Mutating a nanobody against a YCII-related protein

The target was a YCII-related domain-containing protein from Rhodobacterales, possibly a single domain of it: MTHWTVTFQDAPDMARVRADRARRDAHIAFVRAHPELQIGGALAMRPEQDFPGAIWNVEAASRDAVERLILRDPYYVASLRRYQITKWGRLPVTDAPVA

The starting binder was a nanobody (VHH) of 119 residues: QVQLVESGGGLVQAGGSLRLSCAASGYSLILYIVGWYRQAPGKERELVAGITFIGGFTYYADSVKGRFTISRDNAKNTVYLQMNSLKPEDTAVYYCAAQDLLDDDLSYWGQGTQVTVSS

Computed backbone of the complex, before any changes:
């Protein structure tokens, strides 16, 4: 099982999606159904911040499993939300310091 | 460019404690995973513990769970690794590394600090 971080880059209209009652309730139910998913509490409490719209921590076997969670989240809107999936512990050797 | 400086390594008896520090200069670590890696002679480098500055999510390798604690100080742009109940098997060079959350191909390494645990 591998550890992943997802950062979201949201367009301004994403605030309306997060505030919509029906979507918020569906999103909460989605999160509760996925114990492998943790959402960053500080970002969730300050949605107007000027850095990534949200940050997730995910335990999953593959990048594809992480991406399926992103795309199935009731908050996901392709035109408003971009994402970056980062695997923990994977670092390119080509950028390592000279020993 | 992010420059990372480790400190706090040294020689300690088994059962003892050390606290490593990793301070970044030049750039904020807010959008980075910062991890501690270790490498013993003849072995591959392994991730020991990691933290996101934003969100505060942590990771620990099974070999160190319950003994090591990673933390951050956002104001000082610094990550700490508290190492308790040290074992001779923890002997290694410990490296701090920062992985960019927005660009998977960008990472920065510190120079390393030696931790030696004597029996």
């Amino acid at each position: 099982m591998t550890h992943w971080t997802v950062t979201f880059q949201d367009a301004p209209d994403m605030a309306r999606v997060r505030a919509d009652r029906a979507r918020r309730d569906a999103h909460i139910a989605f999160v509760r159904a996925h114990p492998e998913l943790q959402i960053g509490g500080a970002l969730a409490m300050r949605p107007e911040q000027d850095f990534p719209g949200a940050i997730w921590n995910v335990e999953a076997a593959s990048r594809d499993a992480v991406e399926r969670l992103i795309l199935r989240d009731p908050y996901y809107v392709a035109s408003l939300r971009r994402y970056q999936i980062t695997k923990w512990g994977r670092l390119p050797v080509t950028d390592a310091p000279v020993a | 460019q992010v420059q990372l400086v480790e400190s706090g390594g040294g020689l300690v008896q088994a059962g003892g404690s050390l606290r490593l520090s990793c301070a970044a200069s030049g750039y904020s670590l807010i959008l980075y995973i910062v991890g501690w890696y270790r490498q013993a002679p003849g072995k591959e480098r392994e991730l020991v513990a990691g933290i996101t500055f934003i969100g505060g999510f942590t990771y620990y390798a099974d070999s160190v769970k319950g003994r090591f604690t990673i933390s951050r100080d956002n104001a000082k742009n610094t990550v700490y690794l508290q190492m308790n109940s040290l074992k001779p098997e923890d002997t290694a060079v410990y490296y701090c590394a920062a992985q960019d959350l927005l660009d998977d191909d960008l990472s920065y390494w510190g120079q390393g600090t030696q931790v030696t645990v004597s029996s």

The site lay largely on the target's strands and the loop following Lys87. Binder Ile33, Thr52 and Tyr59 gathered around target Trp88, CDR3 reached target Thr5, Thr7 and Thr86, and framework residues Tyr37 and Trp109 met target Leu91. Numbering is sequential along each chain and follows no antibody scheme. All structures and binding effects were computed, and none was measured. Each candidate was made from, and compared with, the best design so far, called the baseline.

1. Gly55Thr, Tyr59Arg, Asp104Asn and Ser107Gly, applied together, yielded a binder predicted to be tighter. In CDR2, Thr55 rested against target Ile55, which glycine had only grazed. Arg59 kept the tyrosine's contacts with target His3 and Trp88, adding a hydrogen bond to His3 and a salt bridge to target Glu59. In CDR3, Asn104 gave up the aspartate's salt bridge to target Arg90 but still bonded to Thr86, and now met Gln84 and bonded to the Ile85 backbone. Gly107 remained peripheral, and binder Phe57 lost some packing. The new polar bonds plausibly helped, although no mutation was isolated. All four entered the baseline.

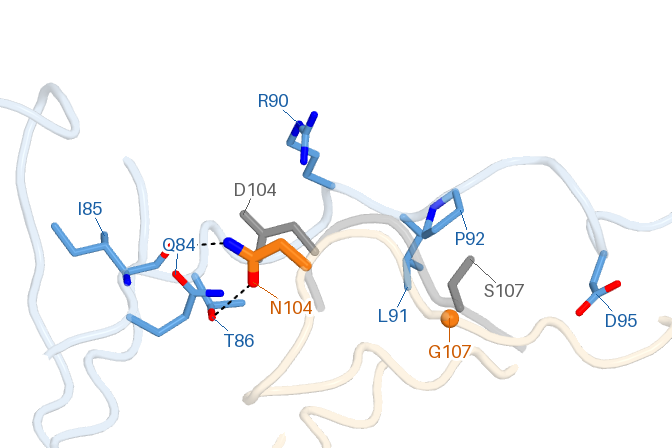
Asp104Asn and Ser107Gly near target Gln84, Ile85, Thr86, Arg90 and Pro92, with old side chains gray, new ones orange and target residues blue. Here and below, any dashes link polar atoms that lie close in one sampled model; the description keeps to bonds found in a majority of the models.

2. Following Ile33Val, the complex showed impaired predicted binding. This CDR1 isoleucine had lain against target Trp88, and with valine the binder could not be placed reliably. One methylene less may have left the side chain too short to pack well against the indole ring. Ile33 was kept.

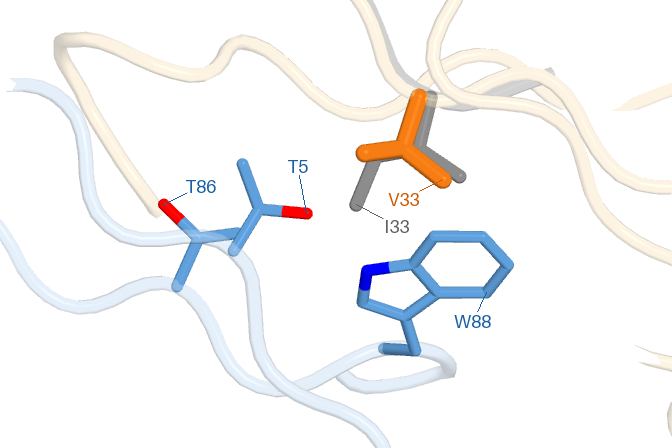
Ile33Val beside target Thr5, Thr86 and Trp88.

3. Variant Ile33Pro, assessed against the target, gave a large loss in computed affinity. Again no dependable binding arrangement emerged. Proline would also shorten the reach toward target Trp88, and it removes a backbone NH and constrains the chain, which could explain the heavier penalty. The baseline stood.

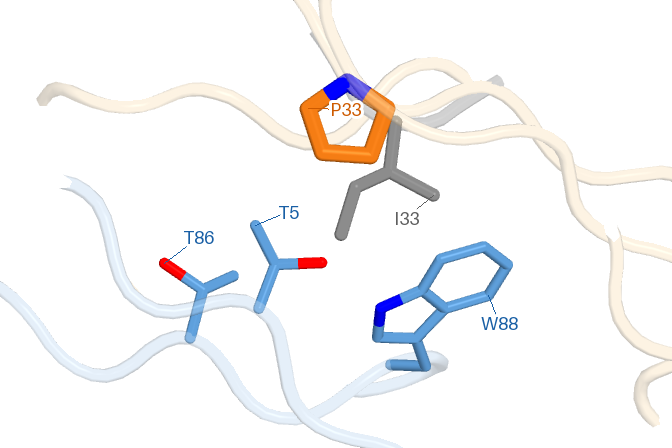
Ile33Pro, laid onto the baseline pose, with target Thr5, Thr86 and Trp88.

4. Carrying Asp103Asn, the binder was predicted to be stronger than the baseline. Neither residue at this CDR3 position made a lasting target contact, but binder Gln99 gained packing against target Trp88. Removing a negative charge from an acidic loop may have let it settle differently, an indirect effect at most. Asn103 was carried forward.

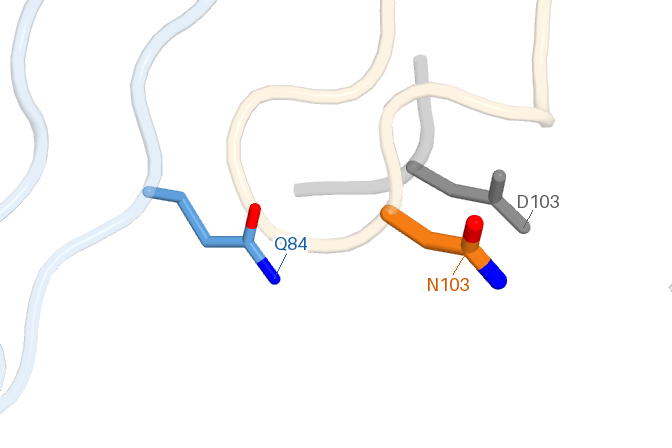
Asp103Asn and target Gln84.

5. Predicted affinity following Ile30Arg and Tyr108Asn turned out much lower. Ile30 in CDR1 had only brushed target Met45, and Tyr108 in CDR3 had only brushed target Pro97. The variant had no trustworthy placement, and such slight contacts did not explain the loss or show which mutation caused it. Neither was adopted.

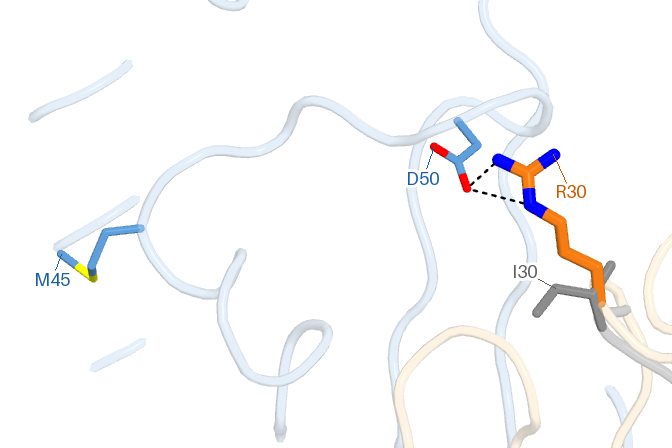
Ile30Arg near target Met45 and Asp50.

6. Computed affinity following Phe57Tyr, with the baseline as reference, was roughly maintained. The CDR2 ring still lay against target Gln38, Asn57 and Trp88, and tyrosine also reached His3. This partly polar patch apparently accommodated a hydroxyl without rewarding it. Phe57 stayed.

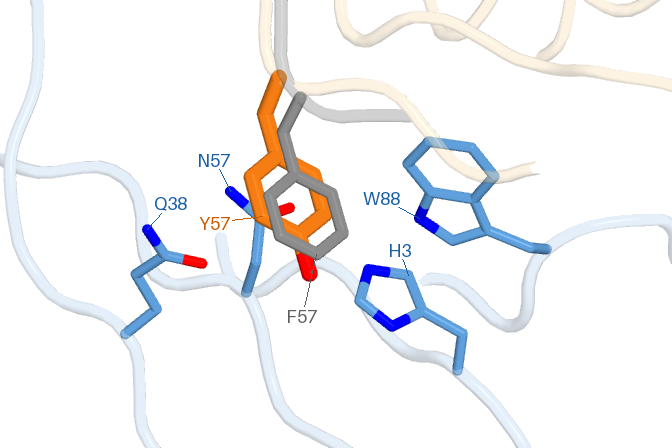
Phe57Tyr among target His3, Gln38, Asn57 and Trp88.

7. Ile30Arg and Asp100Ser, applied together, yielded a tighter binder in the model. Arg30 lost the faint touch on target Met45 and found no stable partner, while Ser100 in CDR3 skimmed target Thr86 as aspartate had. Binder Asn104 gained a hydrogen bond to target Gln84 and lost its packing against Thr86. Both mutations made the binder less negative, but their separate effects were unknown. Both were retained, and the result cast suspicion on Tyr108Asn in candidate 5.

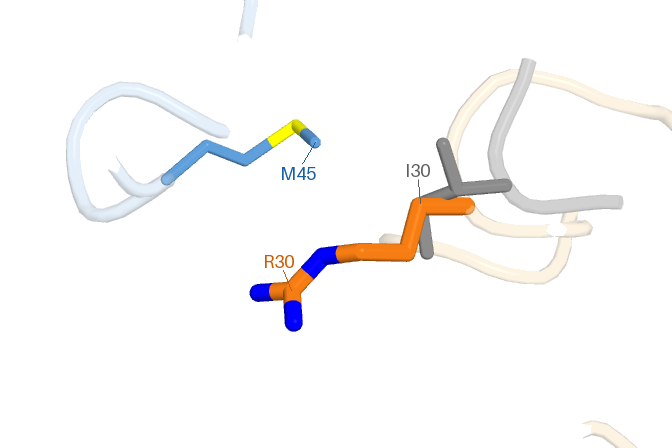
Ile30Arg near target Met45.

8. Following Ala97Asn, the complex showed severely impaired binding in the prediction. At the base of CDR3, a marginal contact with target Leu91 gave way to an equally marginal one with Pro92, too little to explain the result. This position usually faces into the nanobody, where a larger polar group might disturb the loop's footing. Alanine remained.

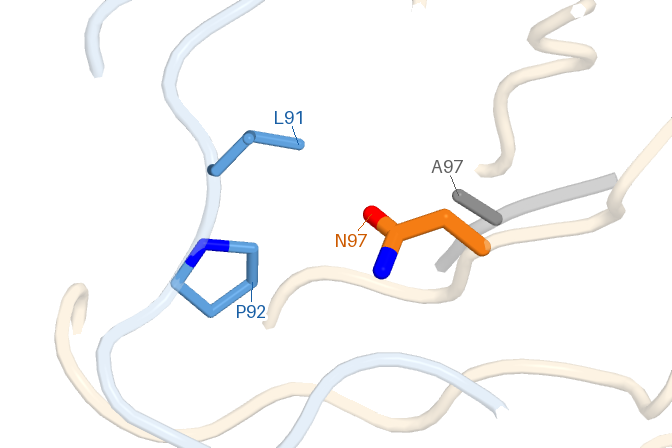
Ala97Asn near target Leu91 and Pro92.

9. Variant Thr52Trp, Ile54Trp and Asn104Thr gave a large loss in predicted affinity. The model could not settle on a complex. In the baseline, Thr52 sat just within reach of target Thr5, Ile55, Asn57 and Trp88, Ile54 lay against target Phe51, and Asn104 bonded to target Gln84, Ile85 and Thr86. Two indoles may have crowded CDR2, or the shorter threonine may have failed to replace the amide's bonds. All three were discarded.

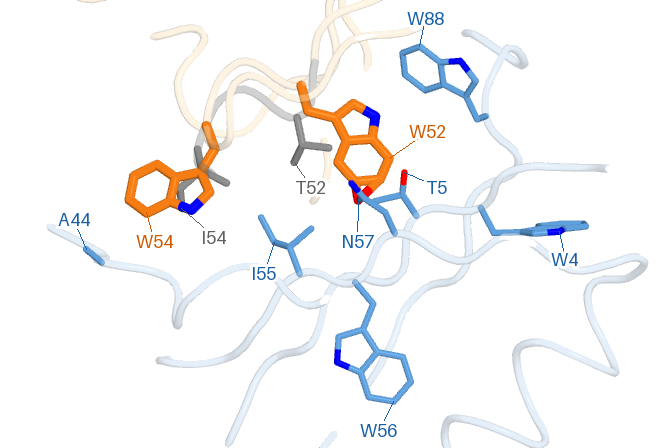
Thr52Trp and Ile54Trp with target Thr5, Ala44, Ile55, Asn57 and Trp88.

10. Carrying Leu101Gly and Tyr108Asn, the binder was expected to be far weaker than the baseline. Its position on the target became uncertain. Leu101 in CDR3 had covered target Thr5 and Thr7 and bonded to Thr7 through its backbone, whereas Tyr108 had no persistent contact. Glycine necessarily removed the side-chain packing, but the pair did not reveal whether that mattered. The baseline was unchanged.

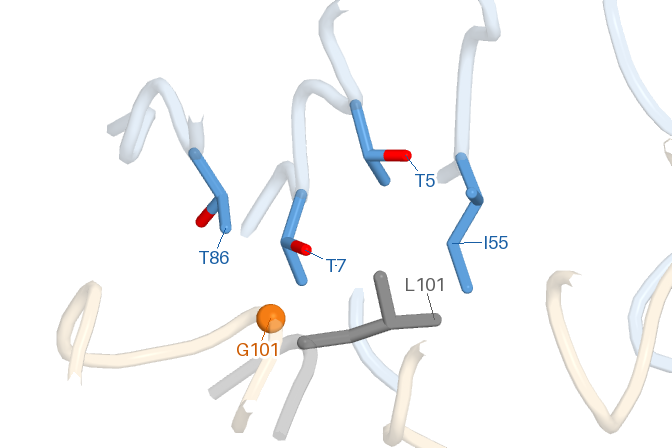
Leu101Gly over target Thr5, Thr7, Ile55 and Thr86.

11. Modelled affinity following Arg30Lys and Asp105Trp turned out lower. Neither basic residue at position 30 engaged the target steadily, and Trp105 in CDR3, despite its size, only grazed target Pro92, as aspartate had. Meanwhile binder Gln99 lost its packing against target Leu91, and Asn104 its hydrogen bond to target Gln84. The indole may have unsettled CDR3 while burying little surface. Both mutations were dropped.

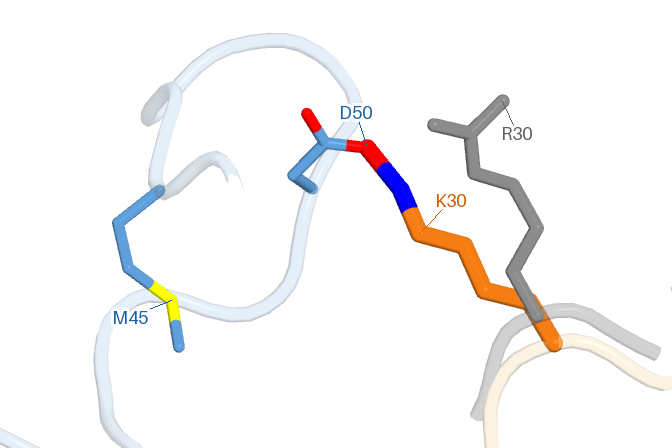
Arg30Lys near target Met45 and Asp50.

12. Predicted affinity following Gly50Glu, Ile51Thr and Gly107Asp decreased sharply. Positions 50 and 51 in CDR2 lost their light contact with target Trp88, and position 107 lost its own with Pro92. The binder shifted, sacrificing the Tyr37 contact with target Gly89, the Arg59 salt bridge to target Glu59 and the Gln99 bond to the target Lys87 backbone. A carboxylate introduced beside the tryptophan was one plausible cause. None was kept.

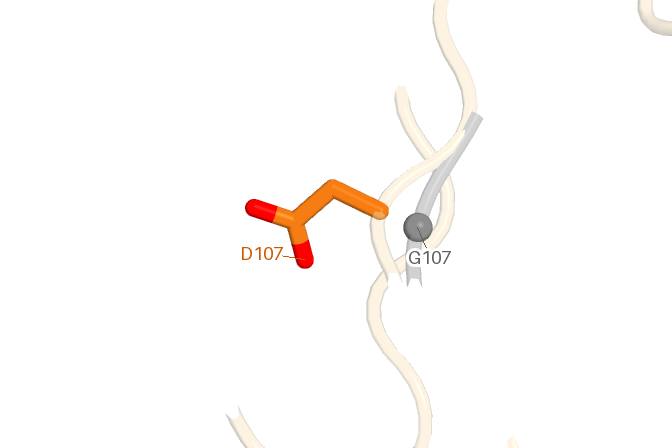
Gly107Asp, with the old binder laid onto the new pose and no target residue close enough to be drawn.

13. Tyr108Asn, applied alone, yielded a binder predicted to be much looser. Neither side chain held a steady target contact, yet the loop's interactions changed. Binder Asn104 and Leu106 picked up contacts with target Arg90, and Asn104 regained packing against Thr86, but the Gln99 contact with target Leu91 and the Asn104 bond to target Gln84 disappeared. Tyrosine may have supported the conformation of this particular CDR3, and it stayed in the baseline.

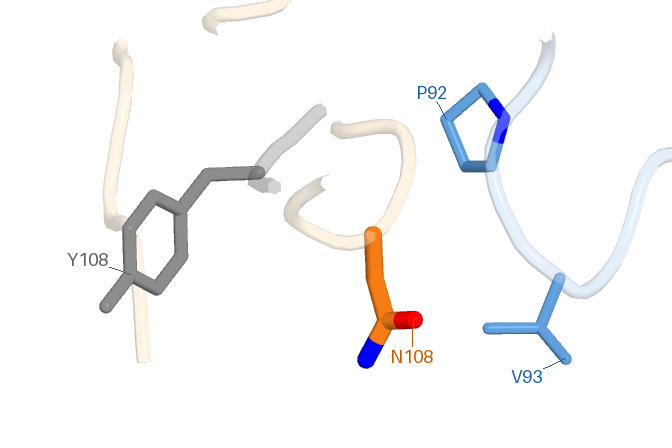
Tyr108Asn near target Pro92 and Val93, with the old binder laid onto the new pose.

14. Following Thr52Val, Leu101Gly and Tyr108Asn, the complex showed improved predicted binding. Val52 made the same light contacts as threonine, and Asn108 just reached target Leu91. Gly101 lost the leucine's packing but bonded through its backbone to both target Thr7 and Gln84. The backbones of binder Ser100 and Asn104 also bonded to Gln84, and framework Leu47 met target Trp88. Only Thr52Val distinguished this candidate from candidate 10, so it made the difference in this background, although its own contacts did not show how. A methyl in place of a hydroxyl may have suited the surroundings of target Ile55 and Trp88, while glycine may have let CDR3 approach more closely. All three joined the baseline.

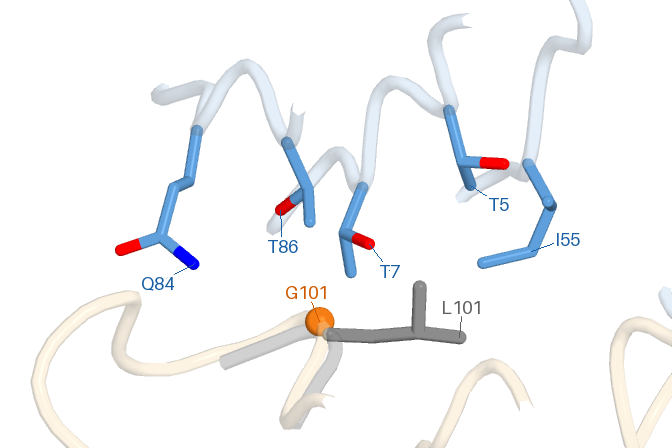
Leu101Gly with target Thr5, Thr7, Ile55, Gln84 and Thr86.

15. Variant Leu106Phe and Gly107His gave a large loss in computed affinity. Both original CDR3 residues had lightly touched target Pro92, and Gly107 also Leu91. With two rings in their place, no reliable complex was found. Crowding or lost backbone freedom could have been responsible, and the pair was rejected.

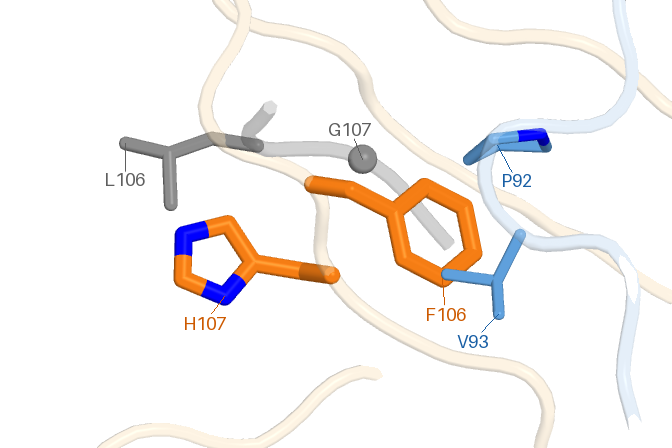
Leu106Phe and Gly107His near target Pro92 and Val93.

16. Carrying Arg30Ile, Leu31Val, Ile51Phe and Thr55Ile, the binder was predicted to be far weaker, and its placement was uncertain. In this baseline, Arg30 had formed a salt bridge with target Asp50, which isoleucine could not supply. Binder Leu31 had rested against target Phe51 and Thr55 against target Ile55, while Ile51 had skirted Trp88. Lost charge pairing and altered side-chain shapes were both possible causes. The baseline was kept.

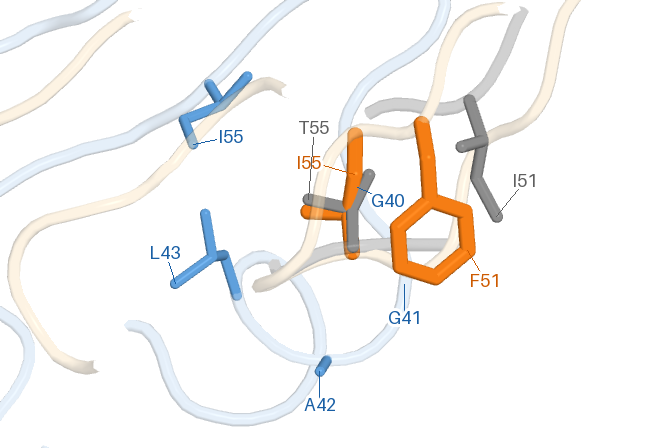
Thr55Ile and Ile51Phe with target Gly40, Gly41, Ala42, Leu43 and Ile55.

Candidate 14 was the best overall, with a confidently modelled interface and predicted binding far better than at the start. Its sequence was: QVQLVESGGGLVQAGGSLRLSCAASGYSLRLYIVGWYRQAPGKERELVAGIVFITGFTRYADSVKGRFTISRDNAKNTVYLQMNSLKPEDTAVYYCAAQSGLNNDLGNWGQGTQVTVSS

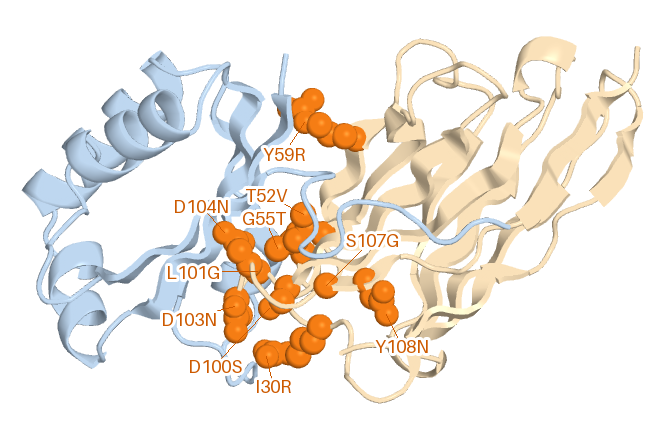
The whole final complex, with the target pale blue, the binder pale orange and side chains differing from the start as orange spheres.

For this target, the predictions favored hydrophobic enclosure of Trp88, chiefly by binder Ile33 and Leu47, with a small Val52 nearby. Further packing came from binder Leu31 against target Phe51, Thr55 against target Ile55, Phe or Tyr at 57 against target Gln38 and Asn57, and framework Tyr37 and Trp109 along the target loop from Gly89 to Ala96. They also favored a CDR3 rich in neutral hydrogen-bonding groups: Gln99 for the target backbone at Lys87, Gly89 and Arg90, Asn104 for target Gln84 to Thr86, and the backbone of Ser100 and Gly101 for target Gln84 and Thr7. Binder Arg30 and Arg59 complemented target Asp50 and Glu59, although neither was tested alone.

The predictions disfavored shortening Ile33 and placing asparagine at 97. They also went against combinations that put bulky rings at 52 and 54 or at 105 to 107, or acids at 50 and 107. Asn108 was favored only alongside Val52 and Gly101, so a residue with little target contact still had to be judged together with the rest of the binder.